Antibody Fv designs against a Streptomycetaceae thioredoxin

Target, thioredoxin from Streptomycetaceae: MMLFTSPTCQPCKRIKPLVLEAFPNTEVVDITAAGSLKKMNQHDVYAVPTLITESGVGYIGEAIVSNFLKENAR

Starting Fv, with heavy (HC) and light (LC) chains each numbered sequentially: VH: QVQLLESGGGLVQPGGSLRLSCAASGFTFSIYFMSWVRQAPGKGLEWVSGINELGLDTYYADSVKGRFTISRDNSKNTLYLQMNSLRAEDTAVYYCARPLFPGHFPVQLAYWGQGTLVTVSS VL: QSVLTQPPSASGTPGQRVTISCSGSSSNIGIFFVSWYQQLPGTAPKLLIYKDNKRPSGVPDRFSGSKSGTSASLAISGLQSEDEADYYCSADDLSTETTVFGGGTKLTVL

This is the structural model for those sequences.
């Protein structure tokens, strides 16, 4: 699991702890950090928050990520 | 088919108030960040305000902060802009815009309404 | 005054290549994706380029975007008369937590 975030993204701040509770080994990627553009291009990330599963499926936005967590955190 | 339809523009005196609406159809409104962008006659584009998909976070350009309030009603698929303490420099066409993708950043505005004209004049 | 700086005008003849620059800072173009918009007279803007260099469906491949450091560029190859329009760059800005636009470039096709 990878979670793309930004430090000023309020939706990211709300969803990040929920993602880490459900999937503790999630790599958190700050899109403002050096080198993040390479990972964003590798995974076709255009916005935050974006959760990328191990199969490479992307979930974009707080509403979509929240729904994924409700269905898959058990 | 994505459609955005602004309404509520008109002539108003300085210091007055006006409420703009944007009716959305053809997509799942409740998953998209939404923006207002304005353009004064003969001038460039100015991003005015944005609101996240859940209506929990609002963002304003400094030029309107404290005077304008963005809101949304996801049950009605409608975006709003309440404009108070209007000034002559607020005279513009106001566009409702939706990004290409869900999410917060970056805002890549793929769909625009036709705009609604607001004229602030004595 | 716009946060992103564009030349106010540009011109070319049919078939030429024209570029439009967009200069920003480390708080916007330096860390966020650049978008470009085309605005034909009397119409709403149209998304021309997103994610620095991607074209939405329906945008001809003679339009291209690039970015280096805190500056971006829109190139139009094979210039056509219908390309006469205003062009705007845009990016998010970290320090203000807003979206910013360039001042716009009026492209004239001679």
């Amino acid at each position: 699991m990878m979670l793309f975030t930004s430090p000023t993204c309020q939706p990211c701040k709300r969803i990040k702890p929920l993602v880490l509770e459900a999937f503790p080994n999630t790599e958190v990627v700050d899109i403002t950090a050096a080198g993040s553009l390479k990972k964003m291009n590798q995974h076709d990330v255009y916005a935050v928050p974006t959760l990328i599963t191990e199969s490479g499926v992307g979930y974009i936005g707080e509403a979509i990520v929240s729904n994924f967590l409700k269905e898959n955190a058990r | 088919q994505v459609q955005l339809l602004e309404s509520g523009g008109g002539l108003v005196q300085p210091g007055g108030s006006l409420r703009l609406s944007c009716a959305a159809s053809g997509f799942t409104f409740s998953i998209y960040f939404m923006s207002w962008v304005r353009q004064a006659p003969g001038k460039g584009l100015e991003w005015v305000s944005g609101i996240n998909e859940l209506g929990l976070d609002t963002y304003y350009a400094d030029s309107v902060k404290g005077r304008f309030t963005i809101s949304r009603d996801n049950s009605k698929n409608t975006l709003y802009l309440q404009m108070n303490s209007l000034r002559a420099e607020d005279t513009a066409v106001y566009y409702c815009a939706r990004p290409l993708f869900p999410g917060h950043f970056p805002v890549q505005l793929a769909y625009w309404g036709q705009g609604t004209l607001v004229t602030v004049s004595s | 005054q716009s946060v992103l700086t564009q030349p106010p005008s540009a011109s070319g003849t049919p078939g030429q290549r024209v570029t439009i620059s967009c200069s920003g800072s480390s708080s916007n173009i330096g860390i966020f994706f650049v978008s470009w918009y085309q605005q034909l007279p009397g119409t709403a803007p149209k998304l021309l380029i997103y994610k620095d260099n991607k074209r939405p469906s329906g945008v001809p491949d003679r339009f291209s975007g690039s970015k280096s450091g805190t500056s971006a560029s829109l190139a139009i190859s094979g210039l056509q008369s219908e390309d006469e329009a205003d062009y705007y760059c845009s990016a998010d800005d970290l320090s203000t937590e807003t979206t910013v636009f360039g001042g716009g470039t009026k492209l004239t096709v001679l």

All structures and binding changes described here were predicted by computation, not measured.

The first design changed LC glutamate 97 to histidine, and its predicted binding was weaker than that of the starting Fv, the initial running best. Both side chains rested against target Thr8 from CDR-L3, so the contacts did not explain the drop.

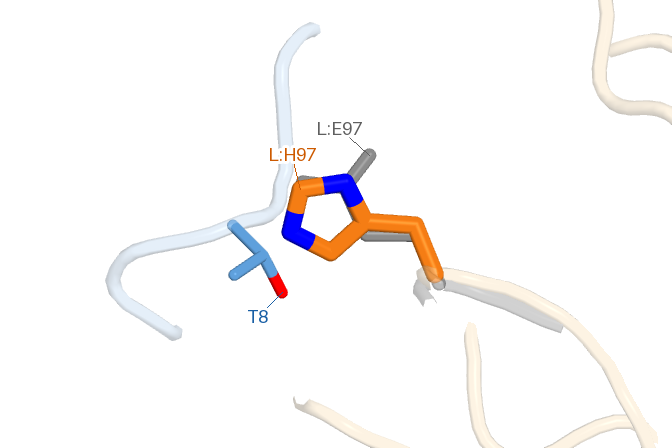
LC glutamate 97 to histidine beside target Thr8, with the old side chain in gray, the new in orange and target residues in blue. Only one of the repeated predictions is pictured each time, with dashes for its possible hydrogen bonds; the text counts only contacts that most of the models share.

For HC leucine 56 to aspartate, the model indicated impaired binding. This CDR-H2 leucine had lain against target Arg14. Aspartate formed a salt bridge with the arginine but also sat near target Glu62, and repulsion or the loss of nonpolar packing may have outweighed the new pairing.

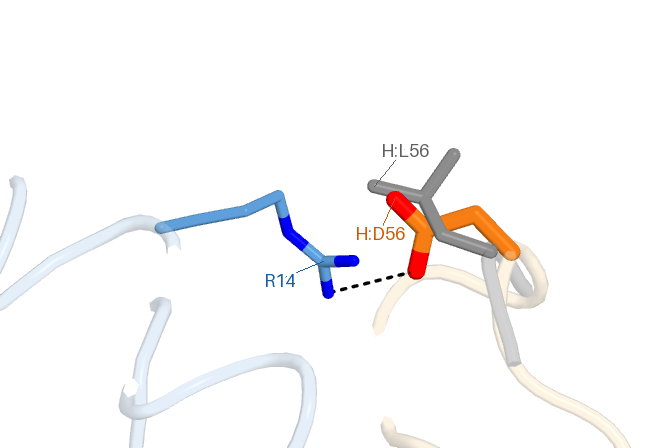
HC leucine 56 to aspartate, with target Arg14.

A design combining HC glycine 103 to alanine and LC tyrosine 50 to arginine was predicted to perform far worse than the running best. In CDR-H3, the glycine had skimmed target Ala47, Val48, Ile60 and Gly61, whereas alanine pressed on Ala47. The framework tyrosine had grazed target Tyr46, and arginine found no stable partner. LC Phe32 also left target Ile31, and HC Glu53 came near the like charge of target Glu62. Either edit could have been responsible.

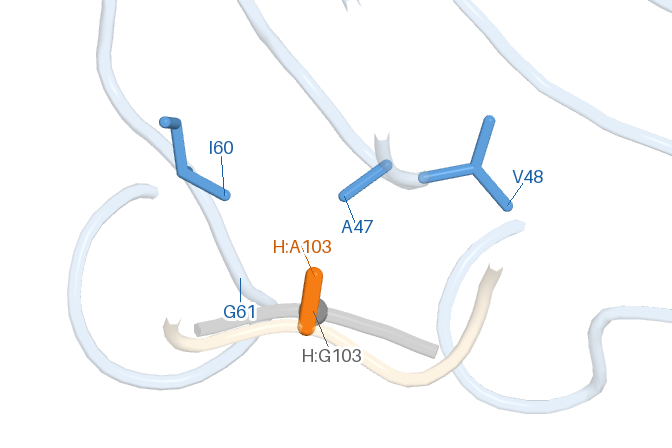
HC glycine 103 to alanine among target Ala47, Val48, Ile60 and Gly61.

LC glutamate 97 to phenylalanine gave weaker computed binding than the running best. The ring kept the contact with target Thr8, while HC Pro106 came away from target Tyr46. Together with the histidine result, this suggested that rigid rings suited the position poorly or that its negative charge was useful.

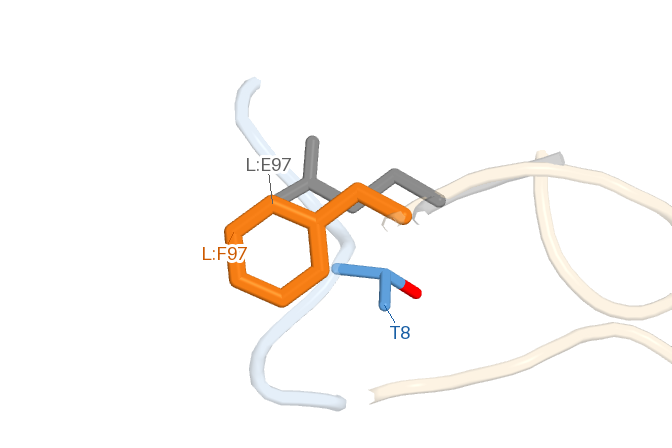
LC glutamate 97 to phenylalanine, with target Thr8.

The model returned impaired binding for HC leucine 56 to serine. A hydrogen bond to target Arg14 replaced the leucine's packing. Since aspartate had also fared worse, nonpolar cover for the long arginine side chain seemed more valuable here than a polar bond, which must compete with water.

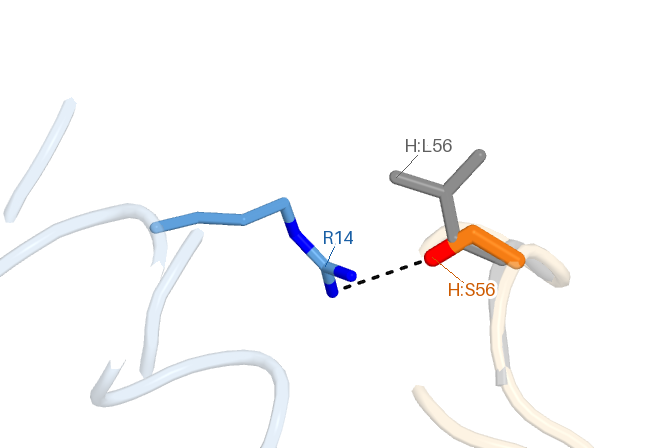
HC leucine 56 to serine, with target Arg14.

With HC proline 106 to isoleucine, the design was predicted to perform on par with the running best, and the edit was not kept. Isoleucine retained this CDR-H3 position's contact with target Tyr46 and added Ala47. Losses elsewhere may have offset that: HC His104 left target Cys9, HC Phe105 lost its backbone hydrogen bond with target Val48, and LC Glu97 left target Thr8.

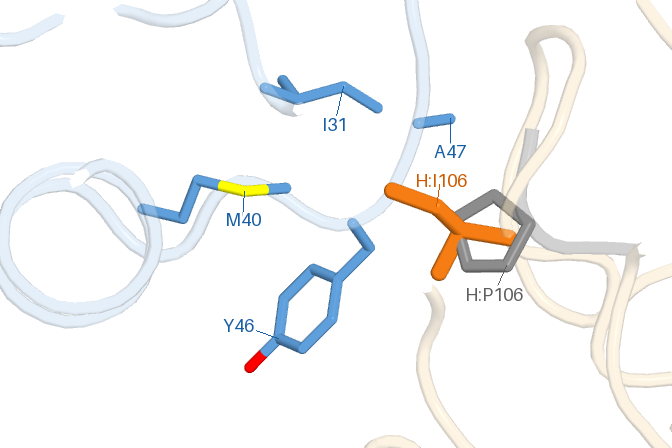
HC proline 106 to isoleucine near target Ile31, Met40, Tyr46 and Ala47.

HC histidine 104 to methionine gave stronger predicted binding than the running best and was carried forward. Methionine preserved the histidine's contact with target Cys9 and its backbone hydrogen bond with Val48, and also nestled against target Pro11 and Val48. A flexible, nonpolar side chain probably fitted this hydrophobic patch better than a polar ring. Nearby, HC Gln108 gained a hydrogen bond to the backbone of target Tyr46, while HC Pro106 left that residue and HC Phe105 lost its backbone bond with target Val48.

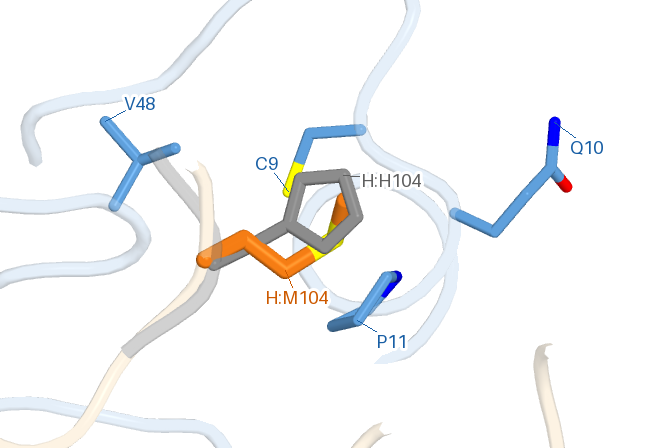
HC histidine 104 to methionine, with target Cys9, Gln10, Pro11 and Val48.

Modelled binding was essentially unaltered by HC asparagine 52 to threonine, so the running best stood. The CDR-H2 asparagine had only brushed target Pro11, Arg14 and Glu62. Threonine settled against Pro11, but LC Phe33 lost contact with target Tyr46, perhaps cancelling the gain.

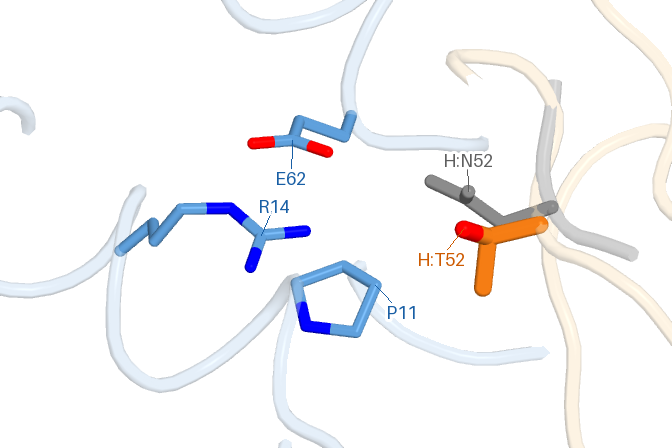
HC asparagine 52 to threonine near target Pro11, Arg14 and Glu62.

The design pairing HC leucine 54 to asparagine with HC phenylalanine 105 to valine performed far worse than the running best in the prediction. Asparagine exchanged packing against target Glu62 for a hydrogen bond, and valine touched target Val48 as phenylalanine had. These contacts neither explained so large a drop nor singled out an edit.

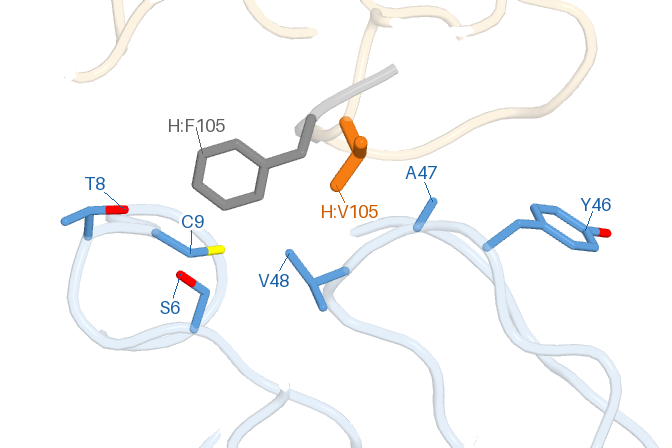
HC phenylalanine 105 to valine near target Cys9, Tyr46, Ala47 and Val48.

Together, HC asparagine 52 to threonine, LC tyrosine 50 to isoleucine and LC glutamate 97 to methionine gave stronger computed binding than the running best, and all were kept. Threonine again met target Pro11, while isoleucine and methionine maintained their predecessors' contacts with target Tyr46 and Thr8, respectively. HC Glu53 gained packing against target Glu62, and LC Phe33 left target Tyr46. Threonine alone had been neutral, which pointed to the nonpolar LC replacements or to the combination, though neither LC edit was isolated.

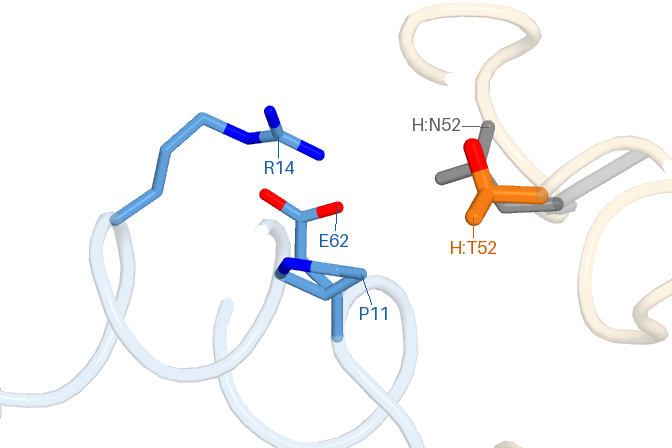
HC asparagine 52 to threonine, with target Pro11, Arg14 and Glu62.

For HC leucine 54 to asparagine with LC phenylalanine 32 to tyrosine, the model indicated improved binding, making this the running best. Asparagine again traded packing for a hydrogen bond to target Glu62. In CDR-L1, phenylalanine had leaned on target Thr32, whereas tyrosine lay across the hydrophobic target residues Ile31, Leu37 and Met40. LC Leu94 reached target Ile31 and swapped its packing against target Thr8 for a hydrogen bond from its own backbone, while HC Glu53 stopped packing against target Glu62. Both edits could have contributed.

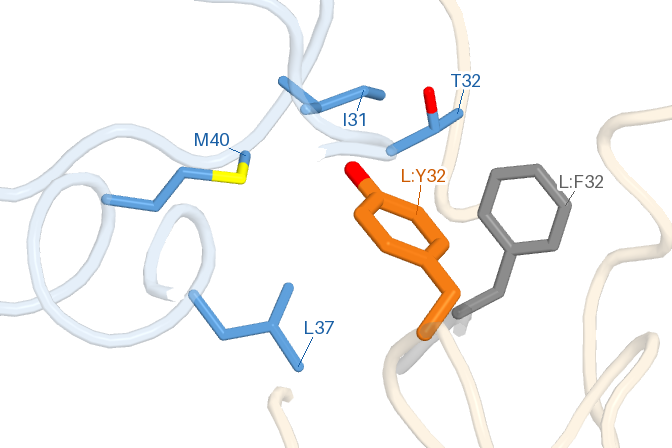
LC phenylalanine 32 to tyrosine, with target Ile31, Thr32, Leu37 and Met40.

A design with HC phenylalanine 105 to serine, LC tyrosine 32 to alanine and LC phenylalanine 33 to tryptophan was predicted to perform far worse than the running best. Serine bonded to the backbone of target Tyr46 and touched Ala47, where phenylalanine had by now made only glancing contact. Tryptophan kept target Met40 but exchanged Leu37 for Val45 and Tyr46. Alanine lost all of the tyrosine's packing, and LC Leu94 lost its hold on target Thr8 and Ile31. Uncovering the target's Ile31 and Leu37 was a plausible cause, although the edits were not separated.

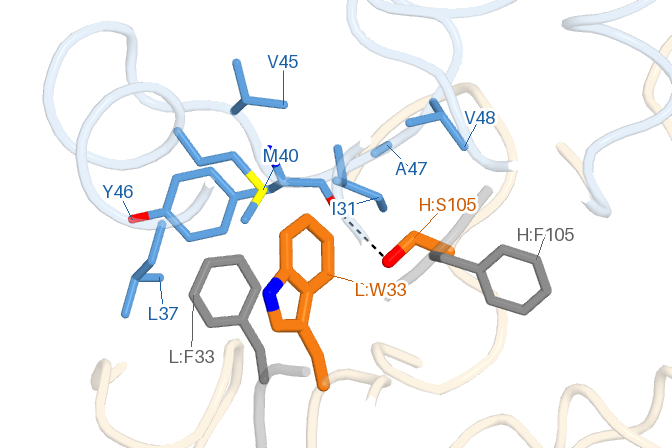
LC phenylalanine 33 to tryptophan and HC phenylalanine 105 to serine near target Leu37, Met40, Val45, Tyr46 and Ala47.

Reverting HC asparagine 54 to leucine made predicted binding weaker than in the running best. Packing replaced the hydrogen bond to target Glu62, and HC Phe105 gained a backbone bond with target Ala47. This isolated a benefit of asparagine, probably because its amide suits a carboxylate neighbour. It also suggested that valine at HC 105 lay behind the earlier large drop, albeit in a different background.

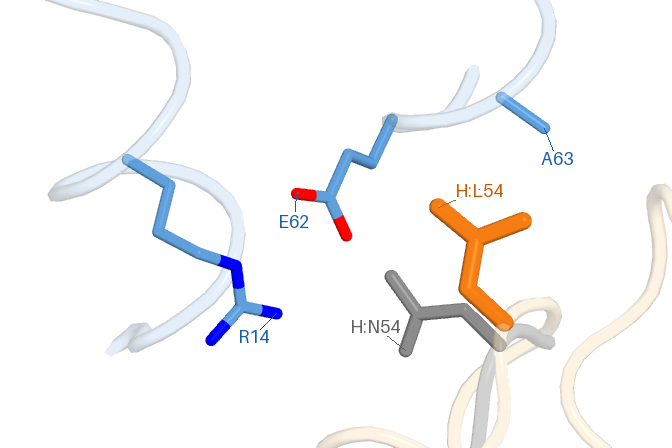
HC asparagine 54 to leucine near target Arg14, Glu62 and Ala63.

The model returned greatly impaired binding for HC proline 102 to methionine. Both residues sat against target Ile60 and Ile64, but contacts shifted widely elsewhere. LC Tyr32, Ile50 and Leu94 left target Leu37, Tyr46 and Ile31, respectively. Meanwhile, HC Phe105 regained its backbone bond with target Val48, HC Pro106 returned to target Tyr46, and LC Lys51 formed a salt bridge with target Asp44. Proline's rigidity may have held CDR-H3 in a shape that seated both chains.

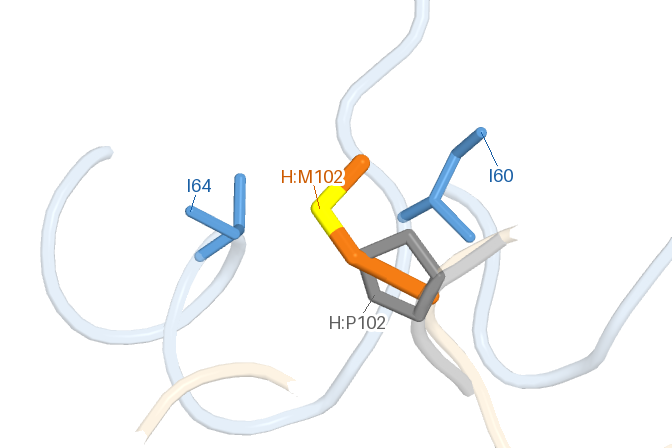
HC proline 102 to methionine, with target Ile60 and Ile64.

With HC proline 102 to aspartate and LC tyrosine 32 to threonine, the design was predicted to perform far worse than the running best. The complex could not be modelled reliably, leaving the new contacts unknown. Proline had covered target Ile60 and Ile64, and tyrosine target Ile31, Leu37 and Met40. Short polar side chains may have suited either hydrophobic patch poorly.

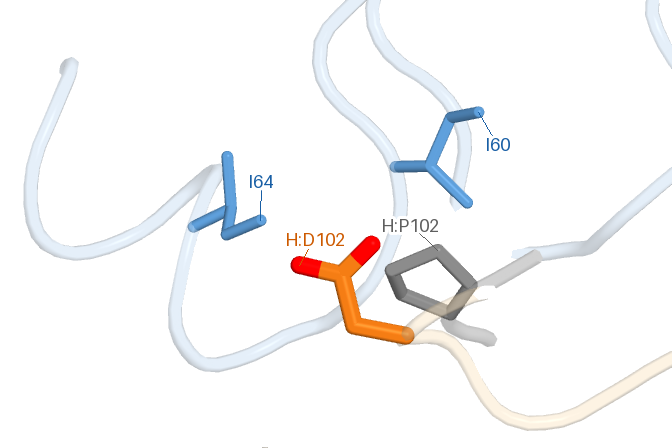
HC proline 102 to aspartate, with target Ile60 and Ile64.

Combining HC phenylalanine 105 to isoleucine, LC tyrosine 32 to glutamine and LC phenylalanine 33 to serine gave much weaker computed binding than the running best. Isoleucine met target Val48 more closely than phenylalanine had. Neither new LC residue made a lasting contact, however, giving up the rings' cover of target Ile31, Leu37 and Met40, and LC Leu94 lost its bond to target Thr8. The missing rings were a likely cause, though the HC edit may have shared the blame.

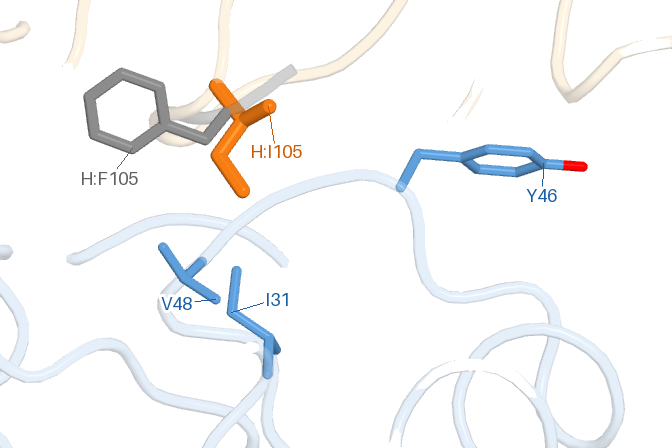
HC phenylalanine 105 to isoleucine near target Ile31, Tyr46 and Val48.

The best design overall carried HC Thr52, Asn54 and Met104 with LC Tyr32, Ile50 and Met97. Its predicted binding was far better than that of the starting Fv, and its interface was modelled with confidence.

Final sequence: VH: QVQLLESGGGLVQPGGSLRLSCAASGFTFSIYFMSWVRQAPGKGLEWVSGITENGLDTYYADSVKGRFTISRDNSKNTLYLQMNSLRAEDTAVYYCARPLFPGMFPVQLAYWGQGTLVTVSS VL: QSVLTQPPSASGTPGQRVTISCSGSSSNIGIYFVSWYQQLPGTAPKLLIIKDNKRPSGVPDRFSGSKSGTSASLAISGLQSEDEADYYCSADDLSTMTTVFGGGTKLTVL

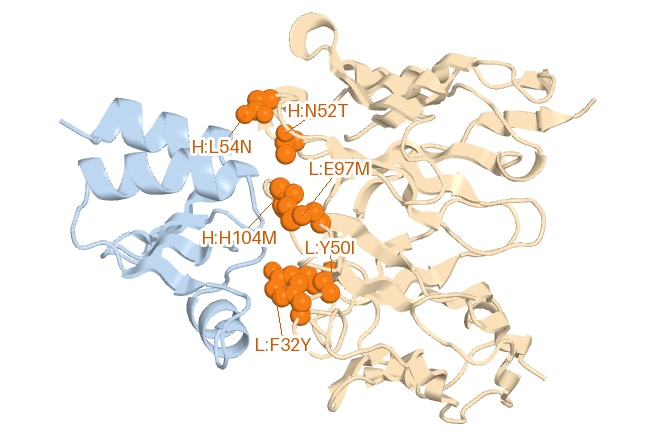
The final complex, with the target in pale blue, the Fv in pale orange and side chains that differ from the start as orange spheres.

The predictions favored nonpolar cover across the target's hydrophobic patches. In CDR-H3, that meant flexible HC Met104 against target Pro11, with its backbone bonded to target Val48, and rigid HC Pro102 over target Ile60 and Ile64. Aromatic rings at LC 32 and 33 covered target Ile31, Leu37 and Met40. HC Phe101, LC Ile50 and LC Lys51 surrounded target Tyr46, and LC Met97 lay against target Thr8 and Cys9, although the LC edits were supported only in combination. Around the target's charged residues, the favored arrangement was a neutral hydrogen bond donor at HC 54 for target Glu62, and nonpolar HC Leu56 beside the salt bridge from HC Asp57 to target Arg14.

The predictions argued against short polar residues at HC 56, rings at LC 97 and replacement of HC Pro102. Every design that removed the ring at LC 32 or replaced HC Gly103 or Phe105 was also predicted to bind far worse, though always with other edits present.